Substitutions in an antibody Fv modelled against a Bacteroidaceae thioredoxin

Target thioredoxin sequence: MDIEKQLEVAAQSNHLVLVVFYADWSPHYEWIGPVLRTYEQRVIELINVNIEGDKAVADSYNIETVPAFLLLHKGHELWRQVGELTVEELKEVLEDFK

Starting Fv sequence: VH: QVQLQESGPGLVKPSETLSLTCTVSGFSDRIALWHWVRQAPGKGLEWLGVIKIVDNTDYNTPFTSRLTISVDTSKNQFSLKLSSVTAADTAVYYCARLVMGSLDHWGQGTLVTVSS VL: EIVLTQSPDFQSVTPKEKVTITCRASQSIGNKLHWYQQKPDQSPKLLIKHASTLESGIPSRFSGSGSGTDFTLTINSLEAEDAATYYCQQRNNRIFTFGQGTKLEIK

Structure prediction before any mutation:
């Protein structure tokens, strides 16, 4: 399933959606998936977007630099951060919205 | 750039329901959660609650039976209803924007007086 | 519920002095303690977030320190416009609490 379809399907749910923008040459945030899975009932979905492989998606959110992070609910943007993210920052952002 | 405006009646009778609205303007493209905080004359700040992503609310414990916070996304408005008010509910009511645990933007506040 | 206790409740201060206000939490809250300034008839203004991070636009004479249960707001060279009431605030398990406030007045 391509990234645009994944985003569309996720937007139909009541889940929070964390979108991580990356490139092959940028840091990869492999720790995020395990952290999100500690939340009950998998109410937070993770979608990774390669800005070079899925440039149209990155452009539609005005993402020009990586790493970048976007939190969505039902297609609406709740929060974004361009630049590095720590475990503590992610947990605090999620507490804002859960 | 972001502007918050509280509005509602300045005078409410005892036992009735206090109803306020916070309207957000100048907001670019991000939805932020809005909290309600009040301050009785000459007293400190008291957190009331927040509505998070539709149908998920957190209320300060003393208010759980009397407080309703709601959102109207079509009007970009957040509302507060506090039932069965007494003189102890006289206060300035603020709406405020949350970012990572702190309240970085506040409305001007609106005084609500509970009096016969 | 986490109670925040500020000290002092009131302090009369002289311009150019160093002023220190404390906030003590009833349980450890890590660095998740924020400071606000409220001038008479104004809305609160965020000064410091996460114990020590100065909010954009706030003068460098303000600083914060502490972690766990004991936190300090410092004004290194007080100015007349700093006469205000100062509040600490935290969030834990979705519940927000404020300290009772510390009022600074100019002598």
């Amino acid at each position: 399933m391509d990234i645009e379809k994944q985003l569309e399907v996720a937007a139909q749910s009541n889940h929070l959606v964390l979108v991580v923008f990356y490139a092959d040459w940028s840091p990869h945030y492999e720790w995020i998936g395990p952290v999100l899975r500690t939340y009950e009932q998998r109410v937070i979905e993770l979608i990774n977007v390669n800005i070079e492989g899925d440039k149209a998606v990155a452009d539609s959110y005005n993402i020009e630099t990586v790493p970048a992070f976007l939190l969505l609910h039902k297609g609406h943007e709740l929060w974004r951060q361009v630049g590095e993210l720590t475990v503590e920052e992610l947990k605090e952002v999620l507490e804002d919205f859960k | 750039q972001v502007q918050l405006q509280e509005s509602g009646p300045g005078l409410v009778k005892p036992s009735e329901t206090l109803s306020l609205t916070c309207t957000v303007s100048g907001f670019s493209d991000r939805i932020a959660l809005w909290h309600w905080v009040r301050q009785a004359p000459g007293k400190g700040l008291e957190w009331l609650g927040v509505i998070k992503i539709v149908d998920n609310t957190d209320y300060n414990t003393p208010f759980t039976s009397r407080l309703t916070i709601s959102v109207d996304t079509s009007k970009n408005q957040f509302s507060l209803k506090l039932s069965s008010v007494t003189a102890a509910d006289t206060a300035v009511y603020y709406c405020a924007r949350l970012v990572m645990g702190s309240l970085d933007h506040w409305g001007q506040g609106t005084l609500v007086t509970v009096s016969s | 519920e986490i109670v925040l206790t500020q000290s002092p409740d009131f302090q009369s201060v002289t311009p150019k002095e160093k002023v220190t206000i404390t906030c003590r939490a009833s349980q450890s809250i890590g660095n998740k303690l924020h400071w606000y300034q409220q001038k008479p008839d104004q809305s609160p203004k965020l000064l410091i977030k996460h114990a020590s991070t100065l909010e954009s636009g706030i003068p460098s004479r303000f600083s914060g320190s502490g972690s766990g249960t004991d936190f300090t707001l410092t004004i290194n060279s007080l100015e007349a416009e700093d006469a205000a009431t100062y509040y600490c605030q935290q969030r834990n398990n979705r519940i927000f609490t404020f300290g009772q406030g510390t009022k600074l007045e100019i002598k």

The site comprises an acidic target helix bearing E88, E89, E92, E95 and D96, the adjoining F97 and K98, and neighbouring strands that include H73 and H76 to W79. Binder residues are labelled heavy or light and numbered sequentially along each chain. All structures and outcomes here are computed, not measured. Each design is compared with the parent sequence, the best one up to that point.

The model suggests that heavy L98->V leaves affinity for the target higher than before. In CDR-H3, leucine rests against target D96, whereas the shorter valine hardly reaches it, and heavy M100 gains contact with target W79. The smaller residue may let the loop settle more favorably. The substitution is carried forward.

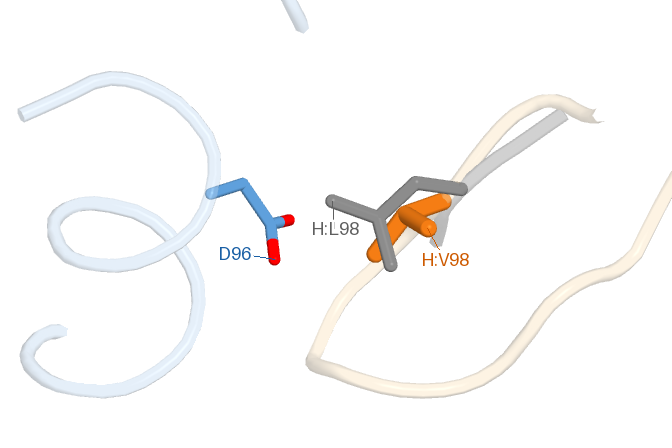
Heavy L98->V beside target D96, with the old side chain gray, the new one orange and the target blue. Each close-up shows one of several predicted models, with close polar atoms joined by dashes; the text goes by what most predictions agree on, which may be fewer bonds.

Carrying heavy R30->S/light R91->K, the binder is predicted to be severely impaired relative to the parent sequence. Heavy R30 in CDR-H1 forms a salt bridge with target E77, and light R91 in CDR-L3 pairs with target E95 and D96. The variant cannot be placed reliably, and this design alone does not show which substitution is responsible.

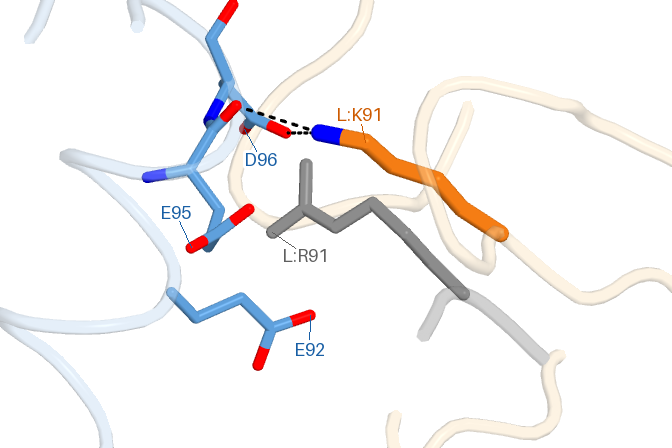
Light R91->K with target E92, E95 and D96.

Once heavy D29->H/R30->Q is introduced, modelled binding is about as tight as before. Heavy D29 has no stable contact, and histidine only grazes target E77. Glutamine exchanges the arginine's salt bridge to E77 for a hydrogen bond and removes a positive charge near target R80, effects that may offset each other. The parent sequence is retained.

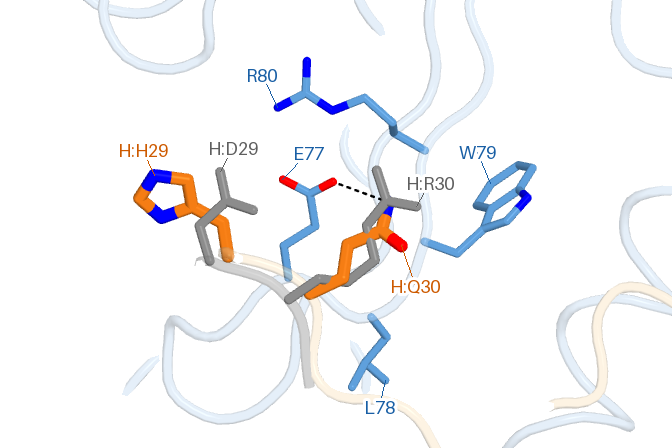
Heavy D29->H/R30->Q with target E77, L78, W79 and R80.

Heavy V54->N/V99->Y is expected to raise affinity. In CDR-H2, heavy V54 lies against target L16, whereas asparagine hydrogen-bonds to target H73 and the N14 backbone. In CDR-H3, tyrosine turns a marginal contact with target W79 into packing and a hydrogen bond. Light K32 also gains a salt bridge to target E92. Both new side chains offer polar groups that valine lacks, but their contributions cannot be separated. Both enter the parent sequence.

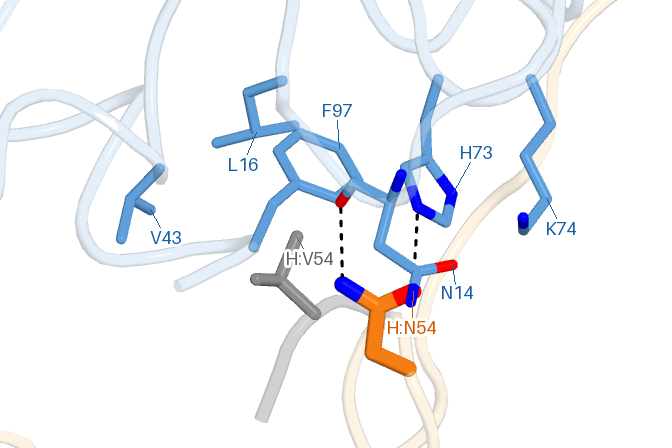
Heavy V54->N with target N14, L16, H73 and nearby residues.

Where heavy K52->F/V98->N is made, predicted affinity drops sharply. Heavy K52 in CDR-H2 hydrogen-bonds to the backbone of target E95 and K98, which a phenylalanine side chain cannot do, and heavy V98 now sits against target D96. The variant has no dependable bound structure, so the loss of these interactions is only a plausible cause.

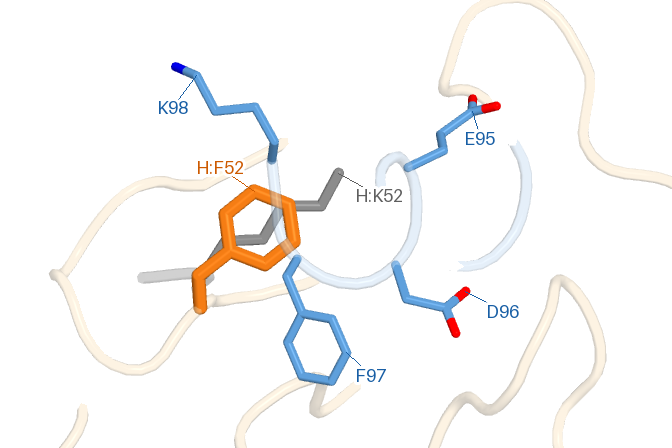
Heavy K52->F, superimposed on the parent pose, with target E95, D96, F97 and K98.

The model suggests that light R91->K alone leaves affinity far lower. Arginine forms salt bridges with target E92, E95 and D96 and a hydrogen bond to the E92 backbone. Lysine keeps the D96 bridge and bonds to the E95 backbone, while heavy I53 loses contact with target F97. Since charge is conserved, the broad guanidinium group, able to engage several acceptors at once, appears to matter. This substitution could also account for the result of heavy R30->S/light R91->K.

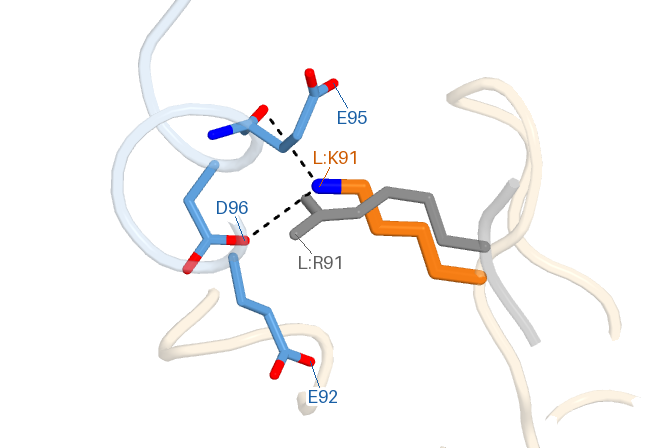
Light R91->K beside target E92, E95 and D96.

Carrying heavy N54->Y, the binder is impaired in computed binding. Tyrosine hydrogen-bonds to the backbone of target N14, L16 and V43 but gives up asparagine's bond to target H73. Heavy I31 also loses contacts with target H76 and E77, as does heavy M100 with target W79. Accommodating the ring may shift the binder at a cost that outweighs the local gains.

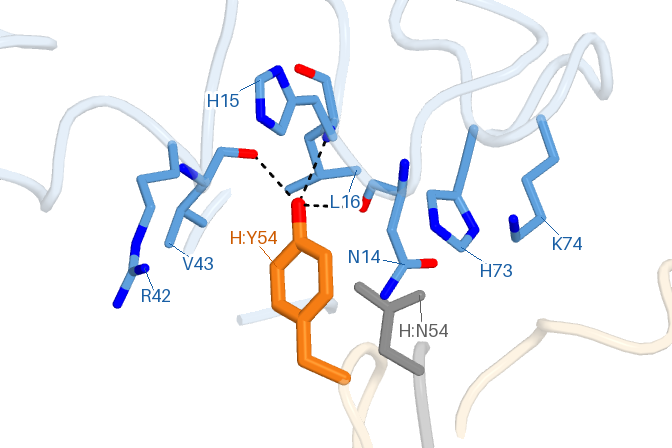
Heavy N54->Y among target residues including N14, L16, V43 and H73.

Once heavy R30->N is introduced, the binder is predicted to be neither appreciably tighter nor weaker. Asparagine only brushes target E77, giving up the salt bridge but also removing the like charge near target R80. As with glutamine, the result suggests that this bridge brings little net benefit. The parent sequence keeps arginine.

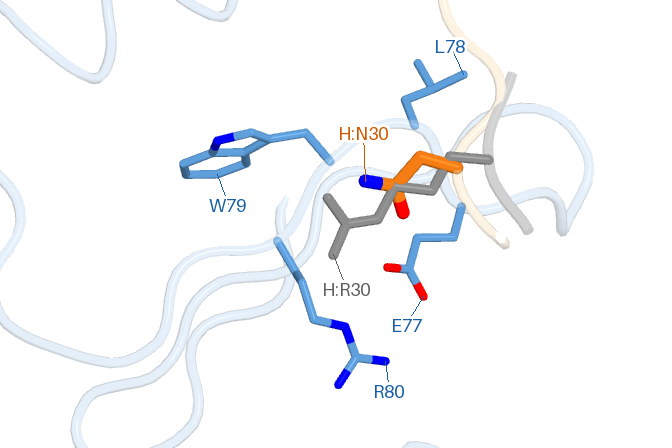
Heavy R30->N with target E77, L78, W79 and R80.

Heavy I53->F/N54->G is expected to lower affinity greatly. Phenylalanine retains the isoleucine's contacts with target L16, H73 and F97 and adds R42 and L78, but glycine loses the hydrogen bonds to target N14 and H73. Neighbouring heavy K52 also loses its bond to the target E95 backbone. Extra packing seems not to replace these polar contacts, although either substitution could be responsible.

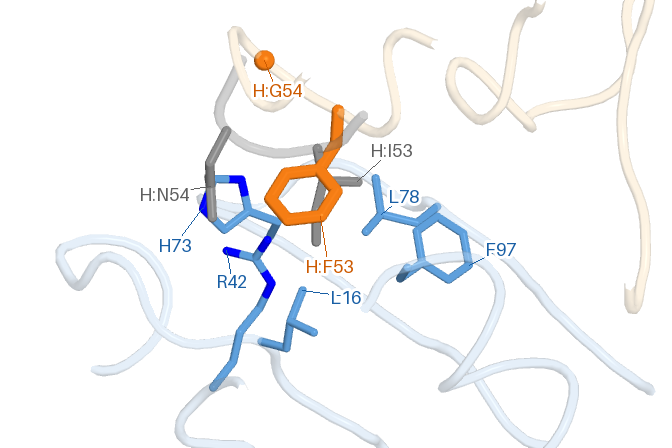
Heavy I53->F/N54->G, with the parent binder superimposed on the new pose, beside target L16, R42, H73, L78 and F97.

Where heavy N54->S/light K32->H is made, modelled affinity falls. Serine scarcely reaches target N14 and makes neither of asparagine's hydrogen bonds. In CDR-L1, histidine hydrogen-bonds to target E92 in place of lysine's salt bridges to E88 and E92. Shorter reach at the first position and reduced charge at the second may both contribute.

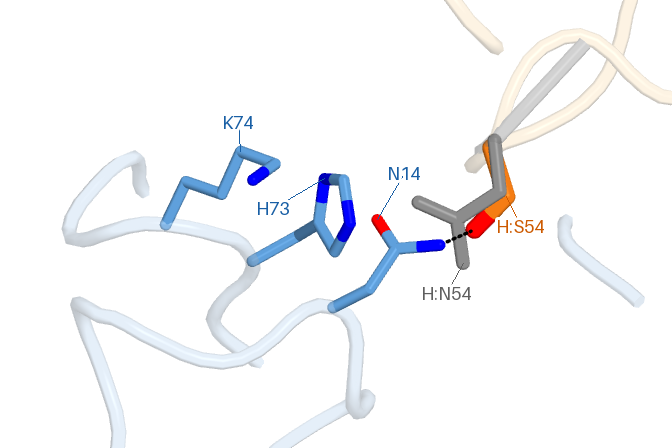
Heavy N54->S with target N14, H73 and K74.

The model suggests that heavy G101->K/light K32->H leaves affinity much lower. In the parent sequence, the backbone of heavy G101 in CDR-H3 hydrogen-bonds to target D96, and light K32 pairs with target E88 and E92. A long side chain may not fit where glycine approaches the helix, but the variant's placement is uncertain and the two effects are not isolated.

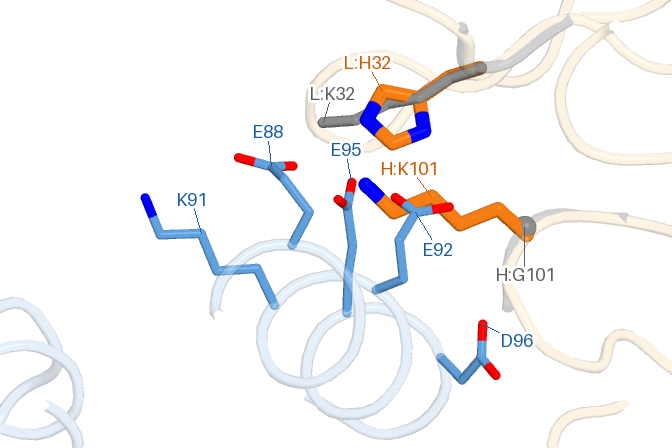
Heavy G101->K/light K32->H, superimposed on the parent pose, with target E88, K91, E92, E95 and D96.

Carrying light R91->Y/N93->S, the binder is predicted to be strongly impaired. Light N93 makes only glancing contact with target E95, so removal of the arginine's salt bridges to the helix is the likelier cause. No reliable complex is obtained to confirm this.

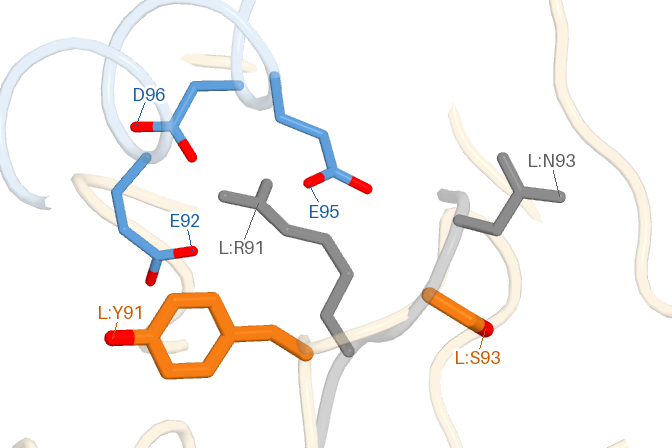
Light R91->Y/N93->S, superimposed on the parent pose, with target E92, E95 and D96.

Once light R91->H is introduced alone, the Fv becomes a far weaker binder in the model, again without a trustworthy pose. Histidine is shorter than arginine and mostly uncharged at neutral pH, so it probably cannot engage target E92, E95 and D96 together.

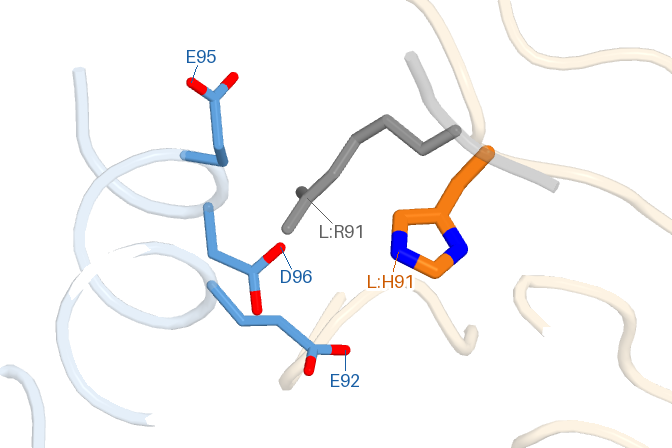
Light R91->H with target E92, E95 and D96.

Heavy L33->G is expected to raise affinity. Leucine in CDR-H1 lies against target F97, whereas glycine only skims D96 and F97. Heavy D29 gains packing and a backbone hydrogen bond with target H76, and heavy R30 bonds to the target L78 backbone. Against this, heavy I31 loses contacts with target E77 and L78, and heavy Y99 loses its hydrogen bond to target W79. Glycine may allow CDR-H1 to reseat, though the contacts alone do not explain the net gain. The substitution is carried forward.

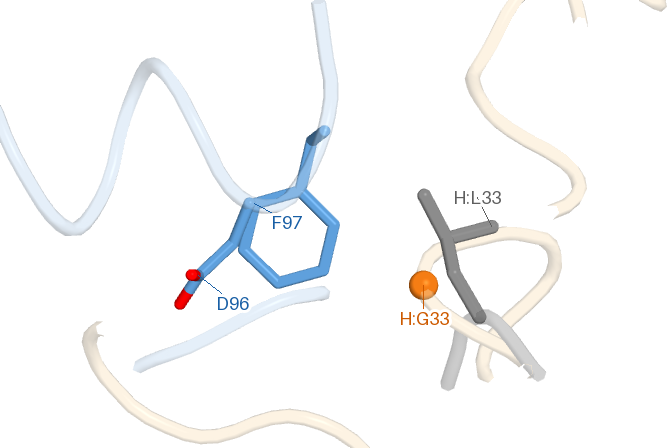
Heavy L33->G with target D96 and F97.

Where heavy D29->G/light R94->Y is made, predicted affinity declines. Glycine gives up the aspartate's hydrogen bonds and packing with target H76. In CDR-L3, tyrosine preserves both the backbone hydrogen bond and the packing with target E95. Elsewhere, light N93 gains a bond to target E95 and heavy K52 loses one. The contacts point toward the heavy substitution, but neither is tested alone.

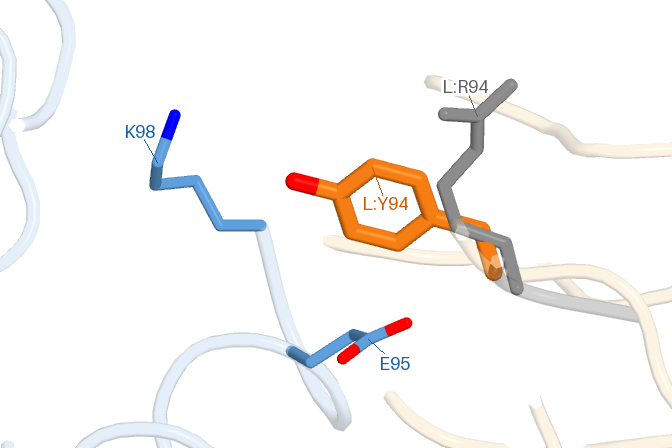
Light R94->Y with target E95 and K98.

The best design overall carries heavy L33->G/V54->N/L98->V/V99->Y with an unchanged light chain. It is predicted to bind far better than the starting Fv, and its interface is modelled with confidence.

Final Fv sequence: VH: QVQLQESGPGLVKPSETLSLTCTVSGFSDRIAGWHWVRQAPGKGLEWLGVIKINDNTDYNTPFTSRLTISVDTSKNQFSLKLSSVTAADTAVYYCARVYMGSLDHWGQGTLVTVSS VL: EIVLTQSPDFQSVTPKEKVTITCRASQSIGNKLHWYQQKPDQSPKLLIKHASTLESGIPSRFSGSGSGTDFTLTINSLEAEDAATYYCQQRNNRIFTFGQGTKLEIK

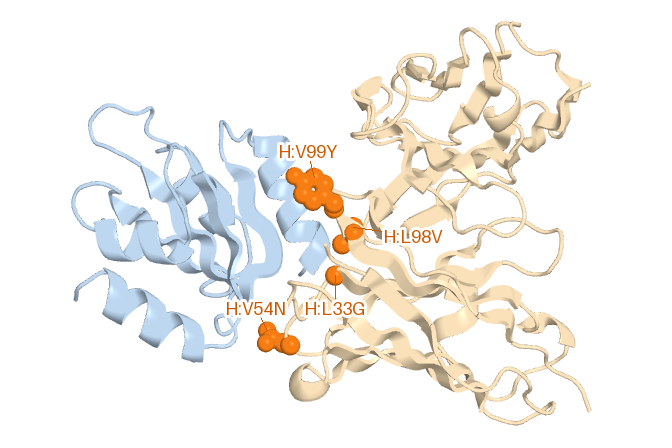
The final complex, with the target pale blue, the binder pale orange and the side chains that differ from the start as orange spheres.

The predictions favor a binder that meets the acidic helix with precisely placed positive groups and hydrogen-bond donors. The clearest preference is for arginine at light 91, facing target E92, E95 and D96, where even lysine is a poor replacement. Light K32, heavy K52 and heavy G101 also appear worth retaining, although the evidence comes from paired substitutions. Heavy M100, never varied, supplies a flexible nonpolar side chain between the helix and target W79.

Around this core, the favored combination has isoleucine at heavy 53 against target L16, H73 and F97, asparagine at heavy 54 bonding to target N14 and H73, tyrosine at heavy 99 against target W79, and aspartate at heavy 29 beside target H76. Glycine at heavy 33 and valine at heavy 98 are each preferred to leucine, while heavy 30 tolerates glutamine or asparagine in the backgrounds tested. The predictions disfavor designs that put aromatic residues at heavy 52 to 54 or remove positive charge facing the helix, and a larger side chain with more contacts is not necessarily an improvement.